Substitutions in a minibinder against GldH

The target is the gliding motility lipoprotein GldH from Sphingobacteriaceae.

Target sequence: MGKWISVVAGLLFVLGLQACSDTAIVDVNQPVPHRNWSYIKKITVPVTITDAGKRYNIYMNLRHTADYKYSNLFVLIRQRNPDGKLDTVRKEFQLAYPDGEWLGSGSGNLYSYQLPVKTGYKFPEKGKYIFELEQNMRDNPLKEISDVGLRVEPVE

Starting binder sequence: DSELARAFYRFLKDNVPGYDPDPNIPVKLQRSSFSPEALAQLEEFRERFRAVGDERLARRLERILAQ

Modelled complex:
């Protein structure tokens, strides 16, 4: 009687762990030392694609302090494919409303964003990709940036 | 209520010195940013935003008015 109850409880525990999974294949936030993001220090995120038949949403993860100077952020986003091909895009993100309130989700002194980079993107092949994120503002270092990263998730 | 938001941003342009809706520097709005006459209009905007369900702008204006 007691052994059967313990086995069933153990099986339910294992099954419960599998029922609440995030679909993202990457979701990282890398701390920026001293909250000073130099354009010399690129944020690098490896991404392994095992199913190139799927479409993906790609987001830049960002956290900044309430003291971030600008209402926007320019970023160079580089994708290095498994075959060595390099694709570069320059994106501008708005971080504040026209009234000056931050668009990001506030927690403590930080504002957090998932900034869309590509939507419904189909990777050209499976394999290892390298994404590089470089701030492209006039200031260097760019102050008050707490974390920079990437989220990649399948659409379906 | 996008019309109401546009009217509000026009009001800011007319009543807050140095406000420009296109700057890359976030504007800092405080009670002291407004003349007494403009504060009365700000209260009307707060009521209008609450009435249309724009809780973000209603709460923001409430915080400014309470300073």
């Amino acid at each position: 009687m007691g052994k059967w109850i313990s086995v069933v409880a153990g099986l339910l525990f294992v099954l419960g762990l599998q029922a609440c999974s995030d679909t993202a294949i990457v979701d990282v936030n890398q701390p920026v030392p001293h909250r000073n993001w130099s354009y010399i220090k690129k944020i690098t995120v490896p991404v392994t694609i095992t199913d190139a038949g799927k479409r993906y949403n790609i987001y830049m993860n960002l956290r900044h302090t309430a003291d971030y100077k600008y209402s926007n952020l320019f970023v160079l986003i580089r994708q290095r494919n498994p075959d060595g091909k390099l694709d570069t895009v320059r994106k501008e993100f708005q971080l504040a409303y026209p009234d000056g309130e931050w668009l990001g989700s506030g927690s403590g002194n930080l504002y957090s964003y998932q900034l869309p980079v590509k939507t419904g993107y189909k990777f050209p092949e499976k394999g290892k990709y390298i994404f590089e994120l470089e701030q492209n503002m006039r200031d260097n270092p760019l102050k008050e940036i707490s974390d920079v990263g990437l989220r990649v998730e399948p659409v379906e | 209520d996008s019309e109401l938001a546009r009217a509000f941003y026009r009001f800011l342009k007319d009543n807050v010195p140095g406000y420009d809706p296109d700057p890359n520097i976030p504007v800092k709005l405080q009670r002291s940013s407004f003349s007494p006459e403009a504060l009365a209009q700000l209260e009307e905007f707060r009521e209008r935003f609450r009435a249309v369900g724009d809780e973000r702008l209603a709460r923001r204006l409430e915080r400014i008015l309470a300073q």

Every structure and binding effect described here is computed, not measured.

1. With Leu29Thr in place, the binder is predicted to underperform the starting design, which serves as the reference. Binder Leu29 lies in a loop and rests against target Asp99. The shorter, more polar threonine may not reproduce that packing, but the mutant has no reliably modelled position on the target to confirm this.

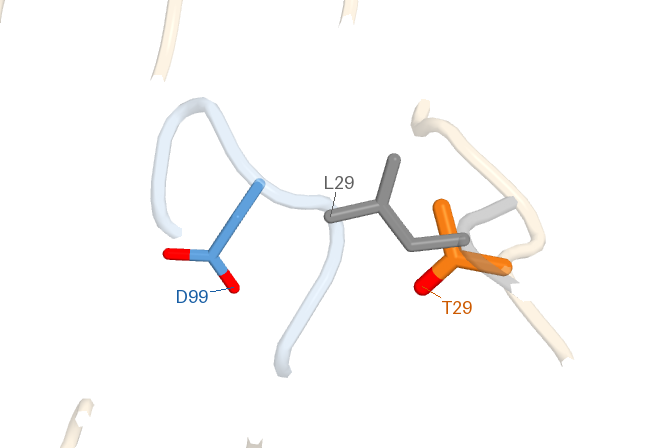
Leu29Thr beside target Asp99, with the old side chain in gray, the new one in orange and the target in blue. The close-ups each come from a single predicted structure, whose polar contacts are dashed; the description keeps to bonds found in a majority of the models.

2. Arg63Ala, compared with the reference, is predicted to roughly preserve affinity. Arg63, in the binder's third helix, forms a salt bridge with target Glu101, whereas alanine makes no lasting contact. The bridge seems dispensable, perhaps because binder Arg56 also pairs with Glu101. The reference keeps Arg63.

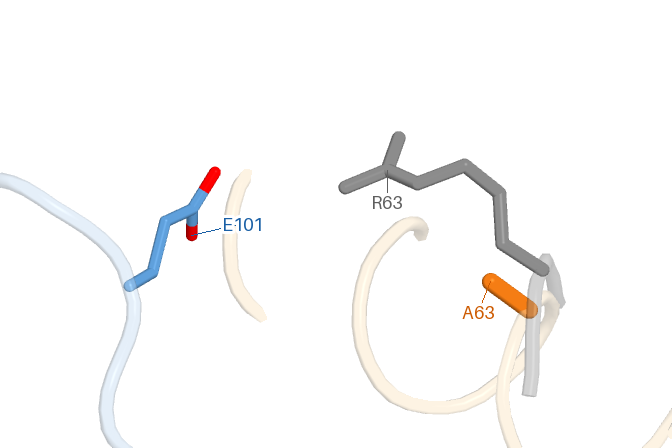
Arg63Ala with target Glu101.

3. Flagging Val27Arg: probably looser than the reference, by prediction. Val27, in the binder's loop, lies against target Asp99. Arginine could in principle pair with that carboxylate, yet the mutant cannot be placed with confidence. A compact side chain may suit this spot better than a long, charged one.

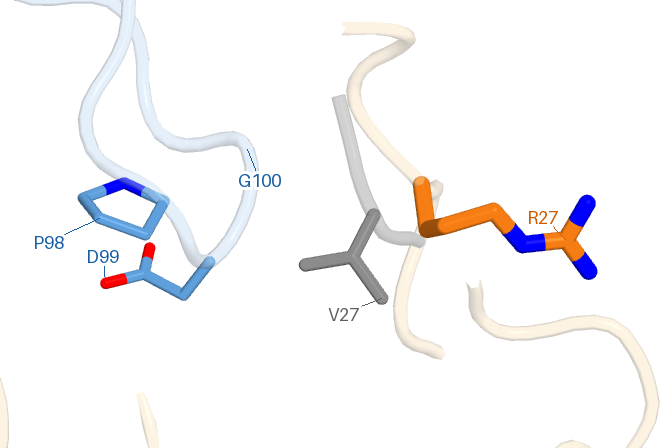
Val27Arg with target Pro98, Asp99 and Gly100.

4. With Pro26Leu in place, the binder is expected to fall far behind the reference. The binder's loop proline nestles against target Tyr70, Ser71 and Trp102, while the mutant yields no trustworthy complex. Leucine may reach too far for this space, and it also frees a backbone that proline restrains.

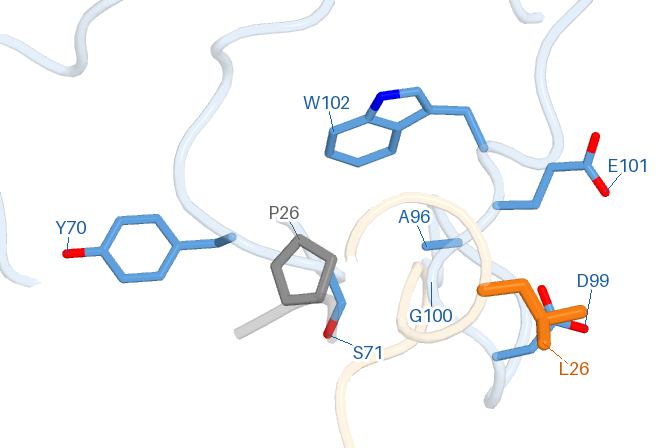
Pro26Leu laid onto the reference pose, with target residues including Tyr70, Ser71 and Trp102.

5. Arg60Tyr+Arg63Gln, compared with the reference, is predicted to reduce affinity sharply. From the binder's third helix, Arg60 forms a salt bridge with target Asp99, hydrogen-bonds to its backbone, and leans on both Asp99 and Glu101. The mutant removes two positive charges facing this acidic patch, and its placement is uncertain. Since position 63 tolerates alanine, Arg60Tyr is the likelier cause, though it is not tested alone.

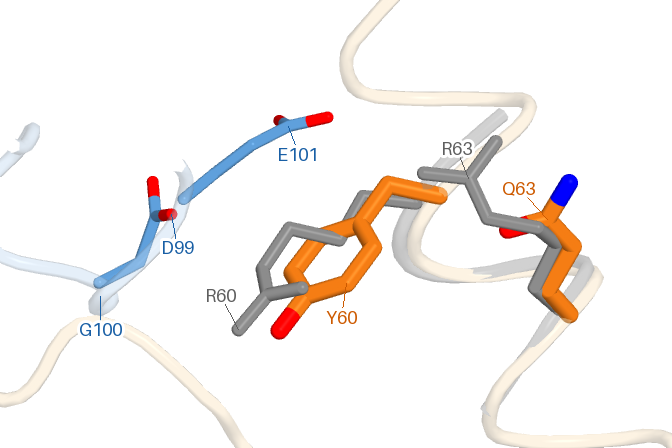
Arg60Tyr+Arg63Gln laid onto the reference pose, with target Asp99, Gly100 and Glu101.

6. Flagging Phe8Asn+Arg63Val: predicted to be far looser than the reference. Phe8, in the binder's first helix, only grazes target Asp99, and valine cannot replace the salt bridge from binder Arg63 to target Glu101. No dependable complex emerges. The phenyl ring may support the binder's own fold, but the effects of the two substitutions cannot be separated.

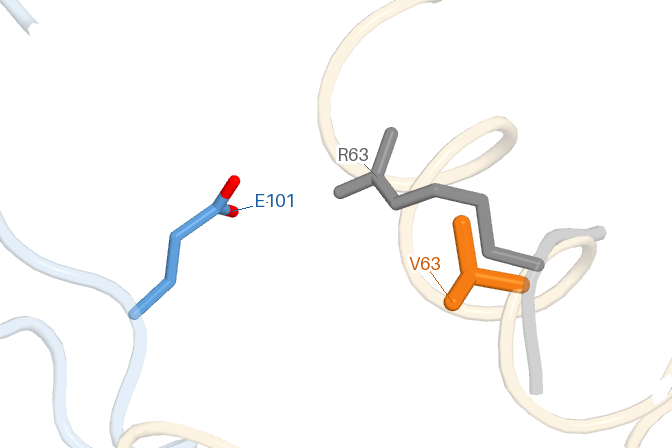
The Arg63Val substitution laid onto the reference pose, with target Glu101.

7. With Arg60Lys in place, the binder appears to roughly match the reference in predicted affinity. Lysine keeps the salt bridge and packing with target Asp99, but gives up the hydrogen bond to its backbone and the contact with target Glu101. Binder Arg63 also loses its bridge to Glu101. Positive charge thus seems the main need at position 60. The reference is unchanged.

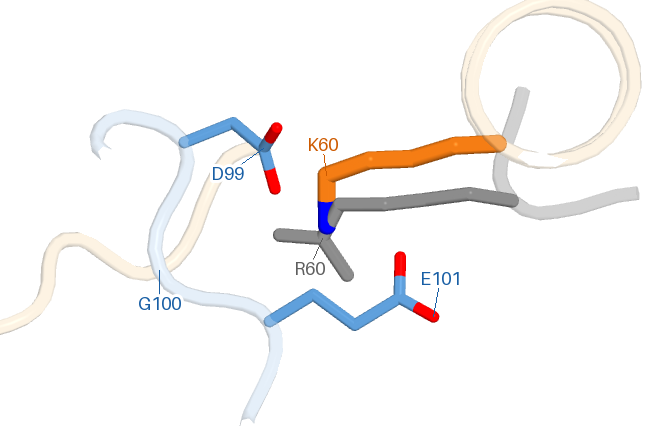
Arg60Lys with target Asp99, Gly100 and Glu101.

8. Phe8Lys, compared with the reference, is predicted to reduce affinity greatly. Although lysine brings a positive charge to a binder position near target Asp99, the mutant finds no convincing bound arrangement. The phenylalanine's faint contact does not explain so large a loss. As with the mutant carrying Phe8Asn, a polar replacement may disturb packing around the first helix.

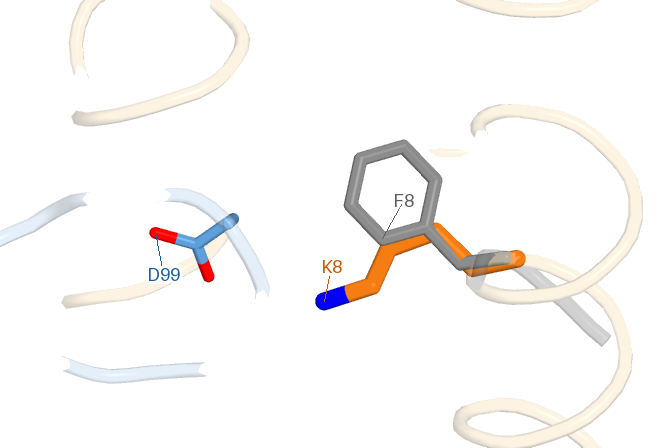
Phe8Lys laid onto the reference pose, with target Asp99.

9. Flagging Asp1Glu+Pro26Val: probably tighter than the reference, as modelled. Binder position 1 has no persistent target contact before or after. Val26 retains the proline's contacts with target Ser71 and Trp102, trades Tyr70 for Lys69 and Gly100, and adds a backbone-to-backbone hydrogen bond with Lys69. Binder Lys28 also gains a hydrogen bond to the backbone of target Ala66. Valine is compact and has the backbone NH that proline lacks, a plausible explanation, although neither substitution is isolated. This mutant becomes the reference.

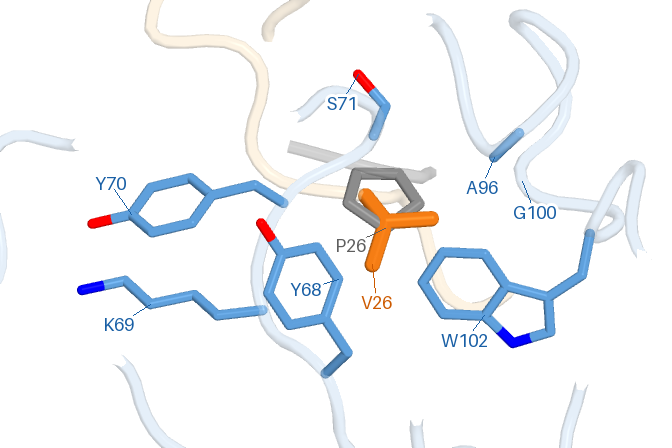
The Pro26Val substitution, with target residues including Lys69, Tyr70, Ser71, Gly100 and Trp102.

10. With Arg56Val in place, the binder is predicted to underperform the new reference by a wide margin. Arg56, in the binder's third helix, lies against target Tyr97 and Glu101 and forms salt bridges with Asp99 and Glu101. Valine has neither the reach nor the charge for this role, which probably explains why the mutant has no reliable placement.

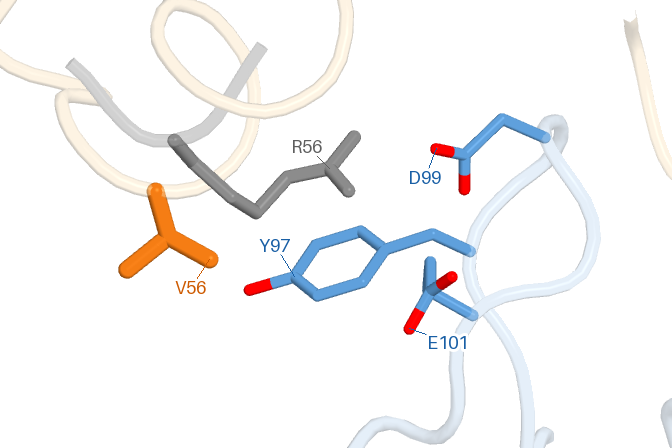
Arg56Val with target Tyr97, Asp99 and Glu101.

11. Ile25Pro, compared with the reference, is predicted to weaken binding severely. Isoleucine in the binder's loop sits against target Lys69 and Tyr70, which proline only brushes. Binder Val26 picks up contact with Tyr70, while binder Leu12 loses contact with target Asp99. Reduced nonpolar packing is a likely cause, and proline may also strain the loop.

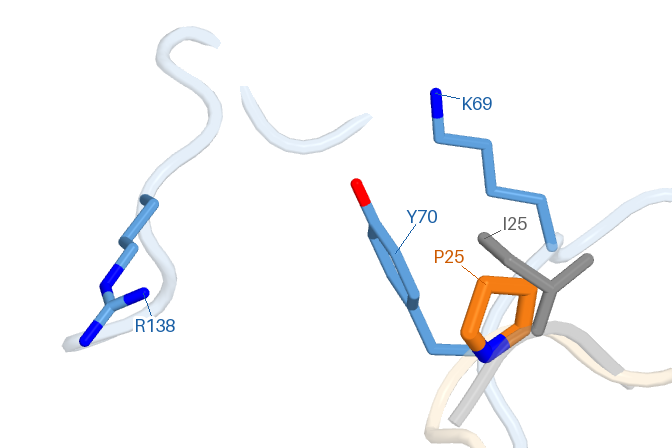
Ile25Pro with target Lys69, Tyr70 and Arg138.

12. Flagging Pro23Asp: predicted to be far tighter than the reference. In the current reference this binder loop proline has no stable target contact, and aspartate merely skims target Ser71. Binder Val26 exchanges target Gly100 for Tyr70, binder Asn24 loses a backbone hydrogen bond to Ser71, and binder Leu12 leaves target Asp99. These shifts do not readily explain the gain, though removing proline may let the loop settle more favorably. Pro23Asp is carried forward.

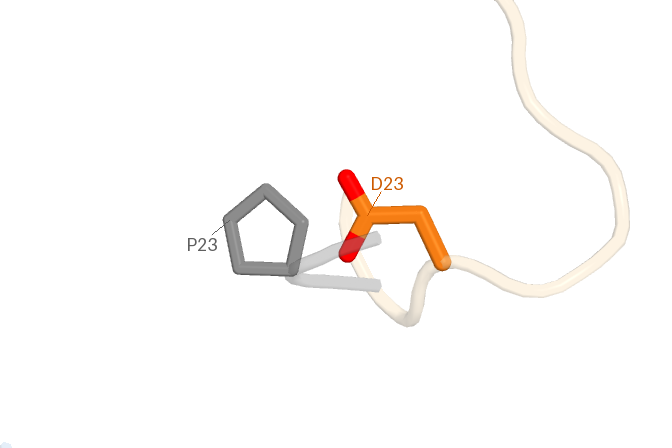
Pro23Asp, with the earlier binder laid onto the new pose and no target residue close enough to draw.

13. With Arg10Ala in place, the binder is predicted to outbind the reference. Neither residue at this position in the binder's first helix steadily touches the target, so the contacts offer no explanation. Alanine favors helices and might stabilize the fold. The mutant becomes the reference.

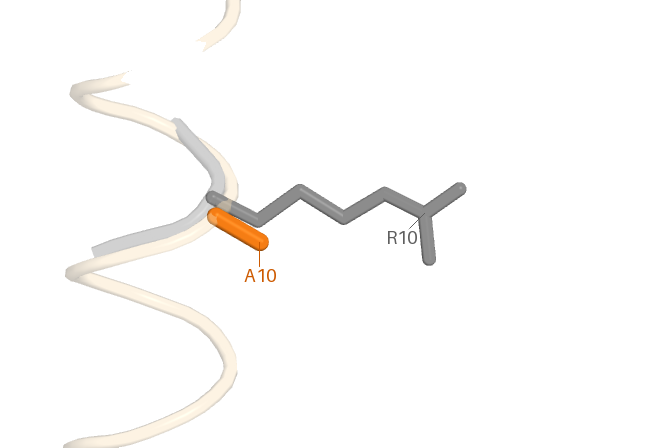
Arg10Ala, with no target residue near enough to show.

14. Lys28Ala+Arg56Met, compared with the reference, is predicted to reduce affinity steeply. Lys28, in the binder's loop, now forms a salt bridge with target Asp67, while binder Arg56 pairs with target Asp99 and Glu101. Both replacements are neutral, and the mutant's bound position is unresolved. The result fits the need for charge suggested by Arg56Val, but losing Lys28 may also contribute.

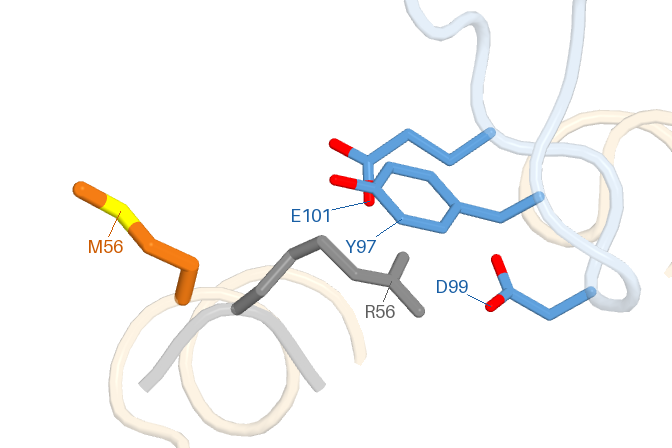
The Arg56Met substitution laid onto the reference pose, with target Tyr97, Asp99 and Glu101.

15. Flagging Val26Gly: expected to be looser than the reference. Glycine in the binder's loop keeps the backbone hydrogen bond with target Lys69 but loses valine's packing against Lys69, Tyr70, Ser71 and Trp102. A contact gained between binder Leu29 and target Asp99 does not compensate. The side chain therefore seems to matter alongside the backbone bond, and glycine's flexibility may add to the cost.

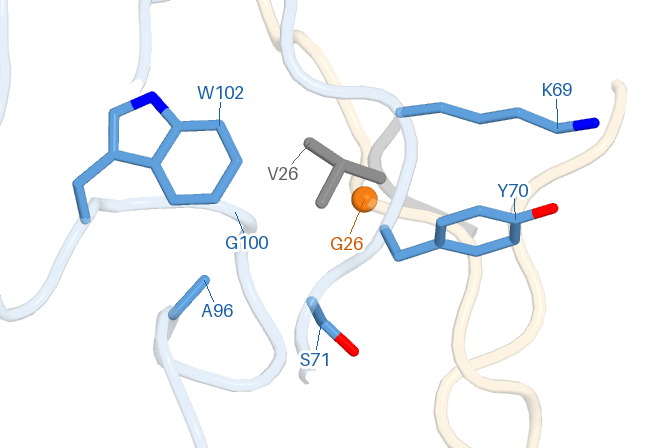
Val26Gly, with target residues including Lys69, Tyr70, Ser71 and Trp102.

16. With Asn24Ser+Ile25Gln in place, the binder is computed to underperform the reference. In the binder's loop, Ser24 keeps the backbone pairing with target Ser71 and adds another hydrogen bond to it, but loses asparagine's hydrogen bond and packing with target Asn72. Binder Gln25 still meets target Tyr70 but no longer Lys69. Either loss could matter, and a gained contact between binder Leu29 and target Asp99 does not offset them.

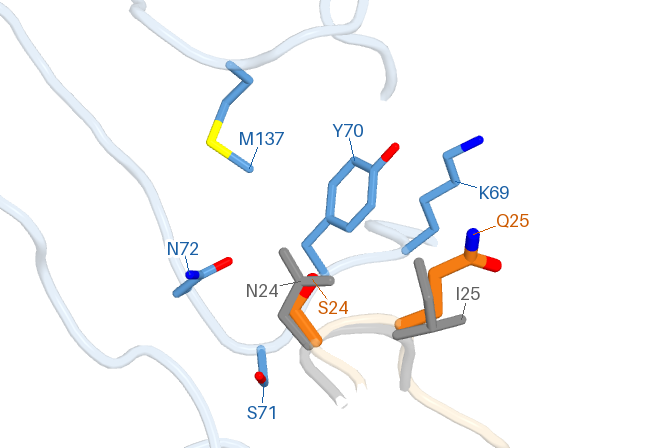
Asn24Ser+Ile25Gln with target Lys69, Tyr70, Ser71, Asn72 and Met137.

The best design carries Asp1Glu+Arg10Ala+Pro23Asp+Pro26Val and is predicted to bind far better than the start, with a confidently modelled interface.

Final binder sequence: ESELARAFYAFLKDNVPGYDPDDNIVVKLQRSSFSPEALAQLEEFRERFRAVGDERLARRLERILAQ

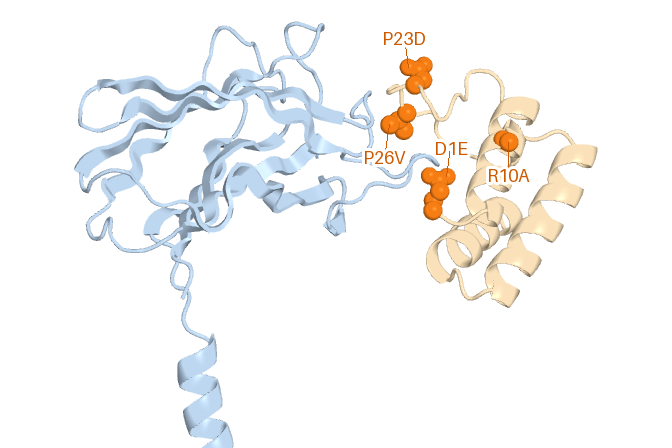
The whole final complex, with the target in pale blue, the binder in pale orange and side chains that differ from the start as orange spheres.

The predictions favor a binder that engages two patches on GldH. The acidic target loop around Asp99 and Glu101 calls for long, positive side chains from the third helix: arginine at binder position 56 and arginine or lysine at 60, while position 63 tolerates alanine. Binder Tyr9 rests on target Pro98 and Asp99, and binder Tyr19 hydrogen-bonds to the Pro98 backbone, though neither tyrosine is tested.

The second patch, target Asp67 to Asn72 together with Trp102, favors backbone pairing backed by close packing. The preferred binder loop has Asn24 reaching target Asn72, a nonpolar Ile25 against target Lys69 and Tyr70, a compact Val26 against target Trp102, and Lys28 paired with target Asp67. Binder Asp23 and Ala10 improve predicted binding with little or no direct contact.

On the binder, the predictions argue against neutralizing positions 56 or 60, polar replacements for Phe8, proline at 23 or 25, leucine or glycine at 26, arginine at 27 and threonine at 29.